# Mutating an antibody Fv against an antibiotic biosynthesis monooxygenase

An arginine on a loop, just beyond two prolines and a threonine, was the most distinctive residue of the site studied here. The target was an antibiotic biosynthesis monooxygenase from Alphaproteobacteria, and the binder was an antibody Fv. All structures and binding effects were computed rather than measured, and may be mistaken.

Target sequence: MLIIAGHFKVPPTRRQAFVDAHADLVERARAYPGCLDLSISEDPFDQSRVNMVELWESEAVLNAWRKISNPPKTGIELQDEHVQKHLISHSGPPF

Starting Fv: VH: QVQLQESGPGLVKPSQTLSLTCTVSGGSITDSSYAWSWIRQPPGKGLEWIGVIDYRGRTFYSPSLKSRVSISWDTSKNQFSLKLSSVTPADTAVYYCARDDISSPGLRLDYWGQGTMVTVSS VL: QSALTQPPSVSGTPGQSVTISCAGANNNSGFFNYVSWYQQLPGTAPKLMIYKTNERPSGIPDRFSGSKSGNTASLTISGLQAEDEADYYCASENVDLAAVFGTGTKLTVL

Computed backbone of the complex, before any changes:
């Protein structure tokens, strides 16, 4: 199990168009077997910031998804990318 | 055909609030393709961006003016407005409203008002 | 507050080509992938001449062209005419400013 999480910056007036352009990708990813969660969202406090999280059952599932994901070609430049992959040793109920 | 027109007082006293309105015709300020900016130009100087309001009513301001600036809209009148508080003679400028086509990936200020001169003087 | 660097003035004679440069500052917060250019005739509002670095709006003569190489964008005016005498501004965006204007260039037609 792995998580891909972090944030990046886009121009503040282009942010909504960037997030909206990913709606189809998010819907298809959430329906893909072995995608446990995926979100791409506007940060409510920093108007240039986009937050993302992806949770996958395995790296093999993620690699298979990436071959067919067909991400949108927005043309919108990204800055200050702080996105990392983390391997999860354990997961369970938060309480 | 979209047109923008600035209106407001041409003379404002120091410490008062500068208040301008941009009237948009030939298109809607709630159209999701556009955002609406205020830009100023001091006499003989360059262009300075002040702030923007988008089609959802969210605002974003220049850091240098953020403490003094407010942008709002009246969607029933198809208008958006600038308020700049605590003005000084340094705020003397031509003030423009402009449309940004945000369906484009880059900055595209495609329609501008004619500008209105605001003088800050005693 | 950042600004894009432009030469203060350029000049040319009718029929020549002139190029106006627009350098991004050495900052990592700028979005220099796309640049737009604005012409400001004396006493008038700015007019969009180029967007997306090299695209012309409808009605702009093809003698106006834009390009970019590295951190420098350029506006080229070929077949220079007297009516091209104006101030020219480049513009882009950054994380703090929805519009970042260049310092402006006065074009004189001799």
């Amino acid at each position: 199990m792995l998580i891909i999480a972090g944030h990046f910056k886009v121009p503040p007036t282009r942010r909504q168009a960037f997030v909206d352009a990913h709606a189809d990708l998010v819907e298809r990813a959430r329906a893909y077997p072995g995608c446990l969660d995926l979100s791409i969202s506007e940060d409510p406090f920093d108007q240039s910031r986009v937050n993302m999280v992806e949770l996958w059952e395995s790296e093999a599932v993620l690699n298979a998804w990436r071959k067919i994901s067909n991400p949108p070609k927005t043309g919108i430049e990204l800055q200050d990318e702080h996105v990392q992959k983390h391997l999860i040793s354990h997961s369970g109920p938060p309480f | 055909q979209v047109q923008l027109q600035e209106s407001g007082p041409g003379l404002v006293k120091p410490s008062q609030t500068l208040s301008l309105t941009c009237t948009v015709s030939g298109g809607s300020i709630t159209d999701s393709s556009y955002a609406w900016s205020w830009i100023r130009q001091p006499p003989g100087k360059g262009l300075e961006w002040i702030g923007v309001i988008d089609y959802r009513g969210r605002t974003f301001y220049s850091p240098s003016l953020k403490s003094r600036v407010s942008i709002s809209w009246d969607t029933s009148k198809n208008q958006f407005s600038l308020k700049l508080s605590s003005v000084t003679p340094a705020d003397t400028a031509v003030y423009y409203c402009a449309r940004d086509d945000i369906s484009s990936p880059g900055l595209r200020l495609d329609y501008w008002g004619q500008g209105t001169m605001v003088t800050v003087s005693s | 507050q950042s600004a894009l660097t432009q030469p203060p003035s350029v000049s040319g004679t009718p029929g020549q080509s002139v190029t106006i440069s627009c350098a991004g500052a050495n900052n990592n917060s700028g979005f220099f992938n796309y640049v737009s250019w604005y012409q400001q005739l004396p006493g008038t509002a700015p007019k969009l001449m180029i967007y997306k670095t090299n695209e012309r709006p409808s009605g702009i003569p093809d003698r106006f062209s834009g390009s970019k190489s590295g951190n420098t964008a350029s506006l080229t005016i070929s077949g220079l005419q007297a009516e091209d005498e104006a101030d020219y501004y480049c513009a882009s965006e950054n994380v703090d400013l929805a519009a970042v204007f260049g310092t402006g260039t006065k074009l004189t037609v001799l």

Numbering was sequential along each chain. Initially, target R14 formed salt bridges with heavy-chain D100 and light-chain E93. CDR-H2 lay against target Q16, E42 and Q47, and CDR-L1 against V10, P11, E77 and Q79. Each mutant was built on and compared with the baseline, the best design up to that point.

## Light-chain N28E and Y34H

Light-chain N28 grazed target Q79 and D80, while Y34 hydrogen-bonded to the target's G75 backbone. The N28E/Y34H mutant was predicted to bind about as well as the baseline, which was retained. Histidine preserved the hydrogen bond, suggesting that either polar ring could serve, and the glutamate found no steady partner.

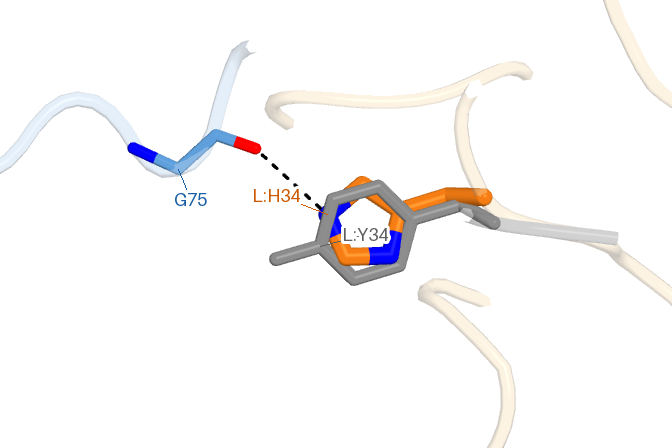
Light-chain Y34H beside target G75, with the old side chain gray, the new one orange and the target blue. Throughout, dashed lines are the polar contacts of just the one model drawn; the text follows the consensus of the predictions, so the two can differ.

## Heavy-chain I102V

Heavy-chain I102 brushed target T13, R14 and A17. Given I102V, the Fv was expected to bind better, and this mutant became the baseline. Valine settled against target T13, perhaps because a branched side chain one carbon smaller fitted the loop more comfortably.

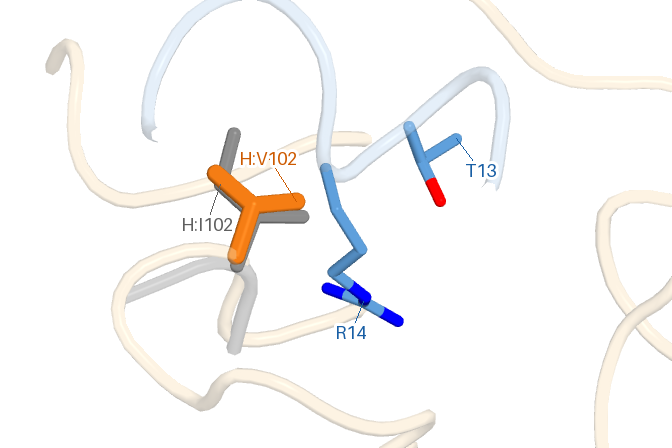
Heavy-chain I102V with target T13 and R14.

## Heavy-chain G106A and light-chain L97E

Heavy-chain G106 hydrogen-bonded through its backbone to target R14, whereas light-chain L97 had no lasting contact. With G106A and L97E, predicted binding rose, and both were carried forward. Alanine kept the bond, the glutamate remained unengaged, and light-chain N27 gained a hydrogen bond to target Q79. Alanine may have stiffened CDR-H3, but neither mutation was tested alone.

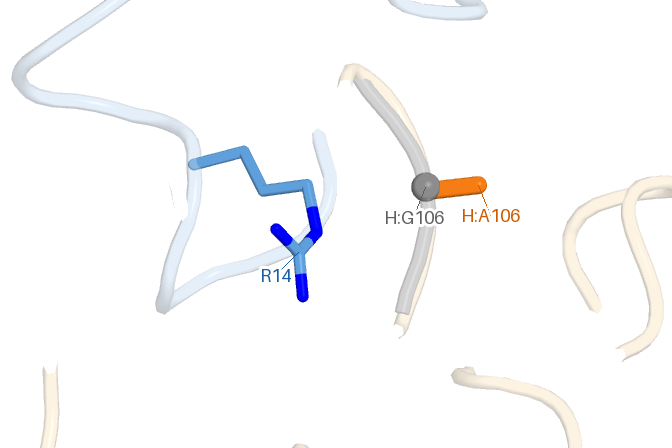
Heavy-chain G106A with target R14.

## Light-chain F32N and N94Y

In this baseline, light-chain F32 rested on target V10, P11, E77 and Q79, and light-chain N94 skimmed target P12. F32N and N94Y made the modelled Fv hold far less tightly and were discarded. Asparagine retained only a faint contact with target E77, and tyrosine merely grazed P11 and P12. Losing the phenyl ring's broad nonpolar surface was a plausible cause.

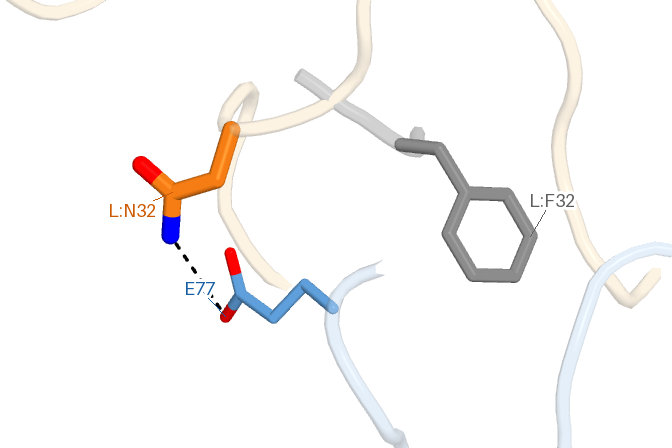
Light-chain F32N near target E77, with the old binder superimposed on the new pose.

## Light-chain F32Y

F32Y added a hydroxyl to the light-chain ring covering target V10, P11, E77 and Q79. The mutant was predicted to bind more weakly than the baseline and was set aside. Tyrosine touched the same residues, so the contacts did not explain the loss, although partly burying a hydroxyl may have been costly.

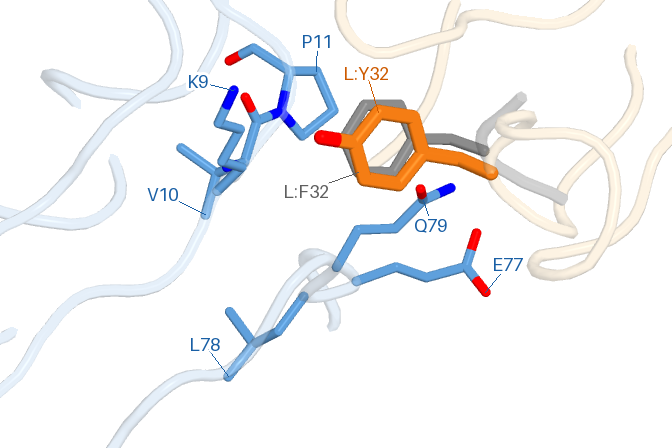
Light-chain F32Y among target K9–P11 and E77–Q79.

## Heavy-chain R56Y and F60H, light-chain F32D

Heavy-chain R56 hydrogen-bonded to target Q16, heavy-chain F60 lay against target P12 and Q47, and light-chain F32 covered the patch around target P11. Given R56Y, F60H and F32D, the Fv was expected to bind far worse, and the baseline stood. The complex could not be modelled reliably. An aspartate near target E77 may have been repelled, though the other mutations could also have contributed.

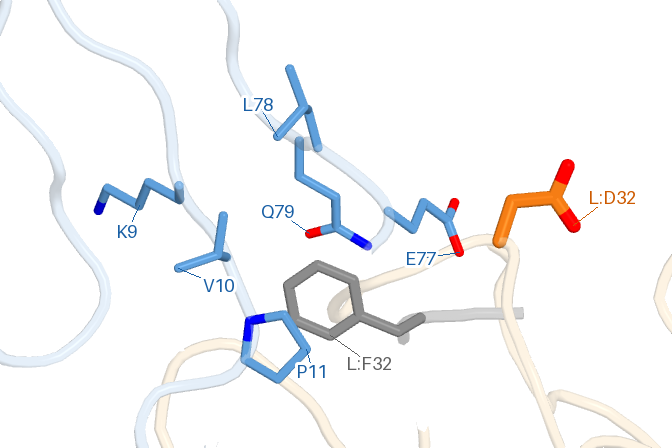
Light-chain F32D overlaid on the earlier design's pose, with target K9–P11 and E77–Q79.

## Heavy-chain Y55H and light-chain F32Y

Heavy-chain Y55 leaned on target Q16, while light-chain F32 spanned target V10, P11, E77 and Q79. With Y55H and F32Y, computed binding dropped, and neither was kept. Histidine hydrogen-bonded to target Q16, but the new tyrosine made no stable contact. Because F32Y was unfavorable alone, it could have accounted for the decline.

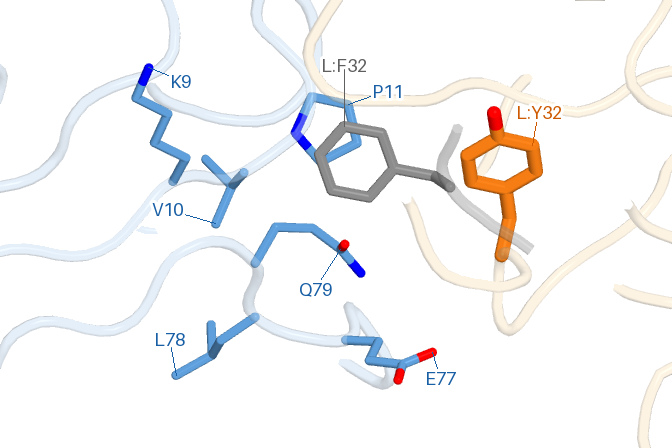
Light-chain F32Y with target K9–P11 and E77–Q79.

## Heavy-chain F60L and V102R

Heavy-chain F60 contacted target P12 and Q47, and heavy-chain V102 contacted target T13. F60L and V102R greatly loosened the predicted grip, leaving the baseline unchanged. No dependable binding orientation emerged. A long, positive arginine was probably ill suited to the space beside target R14, where even isoleucine had fared worse than valine.

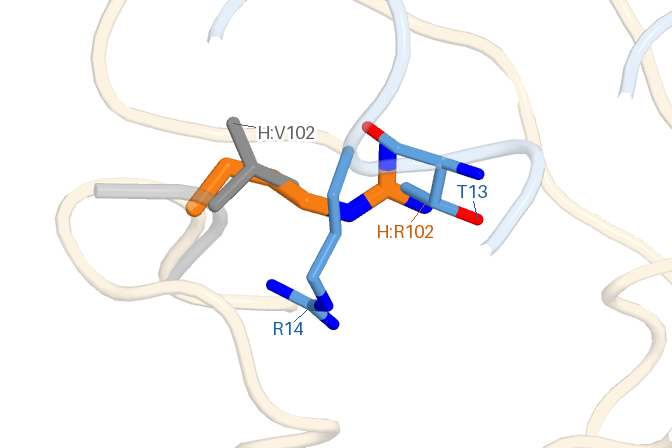
Heavy-chain V102R overlaid on the earlier design's pose, with target T13 and R14.

## Heavy-chain R58K and D101P

Heavy-chain R58 bonded to target Q16 and E42 but lay near the like-charged R15. The backbone of heavy-chain D101 hydrogen-bonded to target R14. The R58K/D101P mutant showed predicted binding on par with the baseline and was not adopted. Proline preserved the backbone bond, so the aspartate side chain appeared dispensable. Lysine disengaged, possibly offsetting a lost salt bridge with less repulsion.

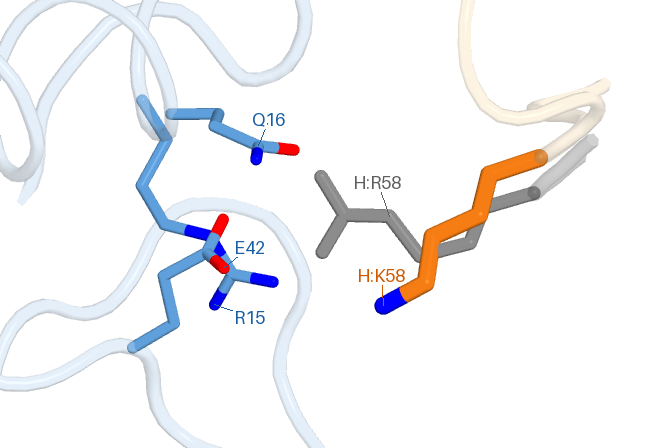
Heavy-chain R58K with target R15, Q16 and E42.

## Heavy-chain S104R and P105E, light-chain N27G

The heavy-chain S104 backbone bonded to target R14, neighboring P105 rested on target G75 and I76, and light-chain N27 hydrogen-bonded to target E77 and Q79. Given S104R, P105E and N27G, the Fv was expected to bind worse, so none was retained. Arginine kept the backbone bond, but glutamate moved to target T74 and glycine lost the asparagine's contacts. Either change might have mattered.

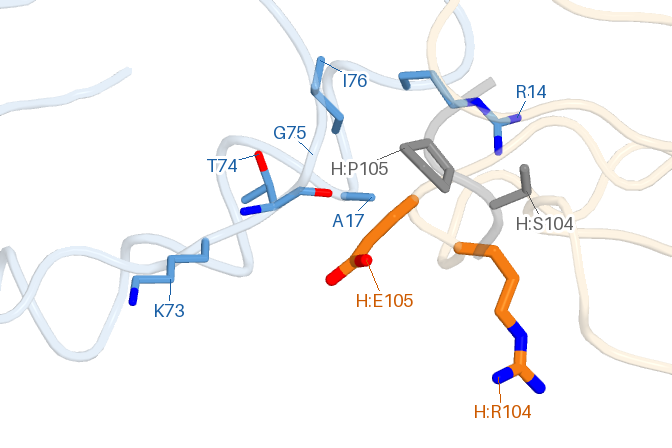
Heavy-chain P105E and S104R with target R14, A17 and K73–I76.

## Heavy-chain F60L, light-chain E93D and V95S

Heavy-chain F60 touched target P12 and Q47, light-chain E93 contacted target P11 and salt-bridged R14, and light-chain V95 lay against target K9 and S48. With F60L, E93D and V95S, predicted binding rose sharply, establishing a new baseline.

The shorter aspartate gave up the salt bridge, nestled along target P11–T13 and hydrogen-bonded to both the backbone and side chain of T13. Leucine added a contact with that threonine, while serine made only glancing contacts. A closer fit around T13 probably helped, although no mutation was isolated. Leucine's presence here also pointed to heavy-chain V102R as the earlier liability.

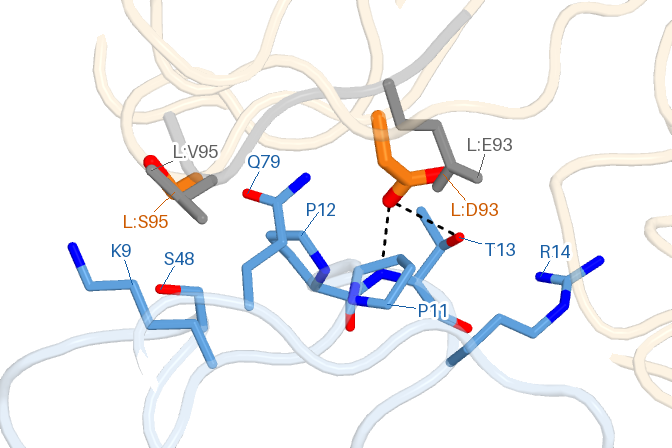
Light-chain E93D and V95S with target K9, P11–R14, S48 and Q79.

## Light-chain N27L

Light-chain N27 lay against target Q79 and hydrogen-bonded to it. N27L made the modelled Fv stick far less tightly and was rejected. Leucine, lacking the polar amide, made no steady contact, and light-chain F32 and N33 both lost hold of target E77. The asparagine may therefore have helped to organize CDR-L1 as a whole.

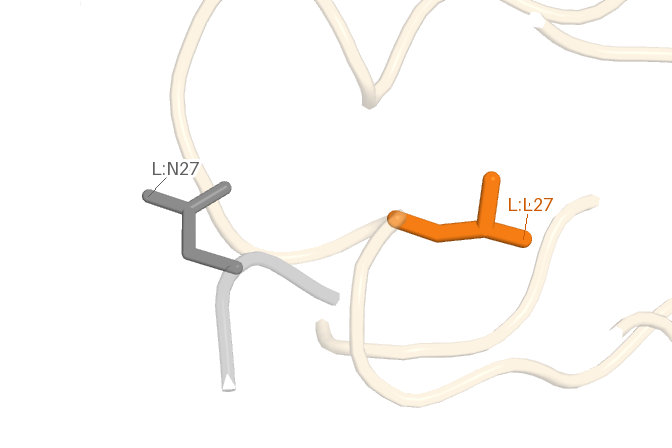
Light-chain N27L, with the old binder superimposed on the new pose and no target residue near enough to draw.

## Heavy-chain R56I, light-chain F32Y and D93G

Heavy-chain R56 now salt-bridged target D20, light-chain F32 covered target K9–P11, E77 and Q79, and light-chain D93 held target T13. The R56I/F32Y/D93G mutant was predicted to bind much more weakly than the baseline and was dropped. Tyrosine kept most of the ring's contacts and bonded to the target's V10 backbone, but isoleucine only brushed target Q16 and glycine disengaged. The lost polar interactions presumably compounded the cost of F32Y.

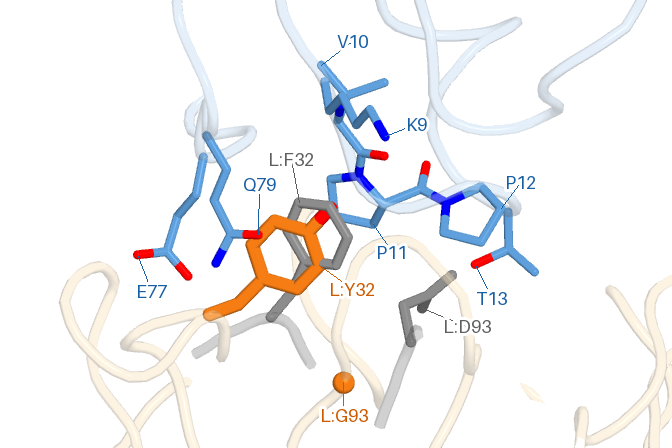
Light-chain F32Y and D93G with target K9–T13, E77 and Q79.

## Light-chain N27Y, Y34R and S95M

Light-chain N27 bonded to target Q79, while light-chain Y34 grazed target G75 and E77, and light-chain S95 skimmed target K9, P12 and D46–S48. Given N27Y, Y34R and S95M, the Fv was expected to bind far worse, and the baseline remained. Yet tyrosine hydrogen-bonded to target E77 and the L78 backbone, arginine bonded to the G75 backbone, and methionine reached K9, Q79 and D80. The added bulk may have unsettled the fit, since heavy-chain L60 lost target T13 and light-chain D93 lost target P12.

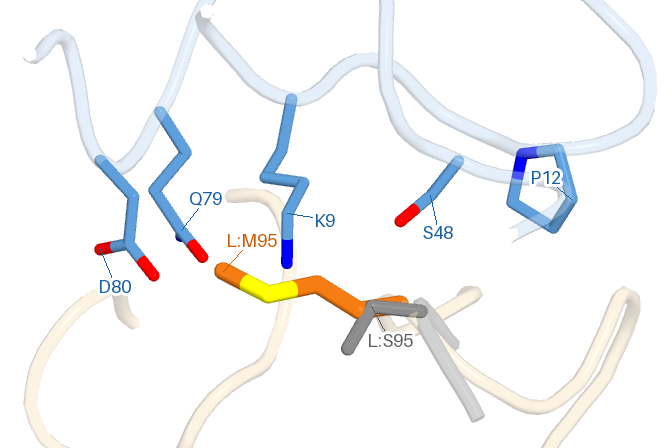
Light-chain S95M with target K9, P12, S48, Q79 and D80.

## Heavy-chain R58G, light-chain F32L and A99L

Heavy-chain R58 contacted target Q16 and salt-bridged D20, light-chain F32 covered the patch around target P11, and light-chain A99 grazed target T13. With R58G, F32L and A99L, computed binding fell steeply, and none was kept. Heavy-chain G58 and light-chain L32 lost steady contact, while light-chain L99 gained nothing. Leucine seemed a poor substitute for the flat ring, although the missing salt bridge may also have counted.

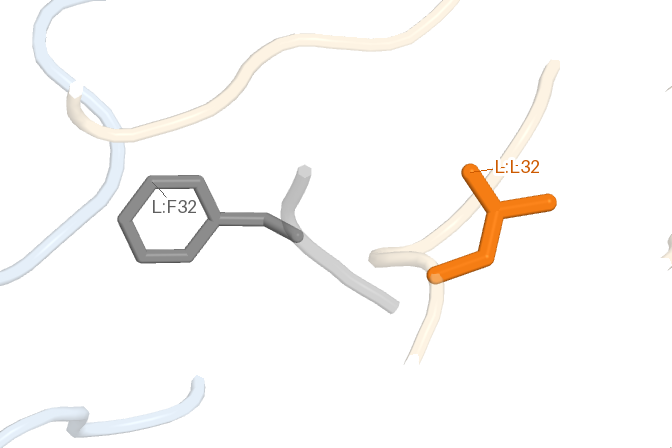
Light-chain F32L, with the old binder superimposed on the new pose and no target residue near enough to draw.

## Heavy-chain D54N and Y55A

Heavy-chain D54 brushed target Q16, and neighboring Y55 hydrogen-bonded to target D20. D54N and Y55A left the modelled Fv holding about as tightly as before, so the baseline was retained. Alanine lost the D20 bond, but asparagine formed one with Q16, perhaps in compensation.

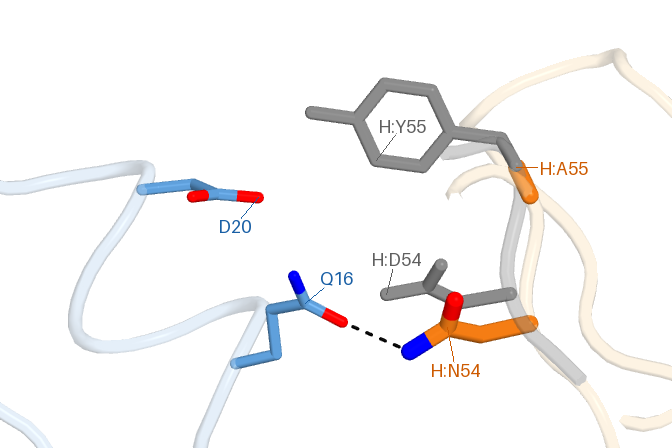
Heavy-chain D54N and Y55A with target Q16 and D20.

## The resulting design and the target's preferences

The best design combined heavy-chain F60L, I102V and G106A with light-chain E93D, V95S and L97E. It was predicted to bind far better than the starting Fv, through a confidently modelled interface.

Final Fv: VH: QVQLQESGPGLVKPSQTLSLTCTVSGGSITDSSYAWSWIRQPPGKGLEWIGVIDYRGRTLYSPSLKSRVSISWDTSKNQFSLKLSSVTPADTAVYYCARDDVSSPALRLDYWGQGTMVTVSS VL: QSALTQPPSVSGTPGQSVTISCAGANNNSGFFNYVSWYQQLPGTAPKLMIYKTNERPSGIPDRFSGSKSGNTASLTISGLQAEDEADYYCASDNSDEAAVFGTGTKLTVL

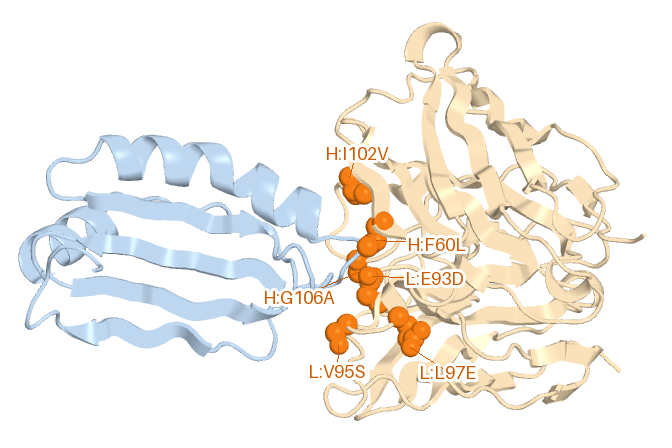
The final complex, with the target pale blue, the binder pale orange and side chains differing from the start as orange spheres.

The predictions favored compact side chains around target P11–R14. Light-chain aspartate 93 supplied hydrogen bonds to T13, while heavy-chain leucine 60 and valine 102 provided nonpolar contact. Target R14 was held by heavy-chain D100 and the backbone at heavy-chain 101, 104 and 106. Toward target E77 and Q79, the preference was for light-chain phenylalanine 32 and asparagine 27, each supported by a single-mutation comparison. Heavy-chain 54 and 55, facing the target's helix, appeared more tolerant.

The predictions argued against replacing light-chain F32, even with tyrosine, or giving up light-chain N27. Less certainly, because these mutations came in combinations, they disfavored arginine at heavy-chain 102, glutamate at heavy-chain 105, glycine at light-chain 93 and bulk at light-chain 95.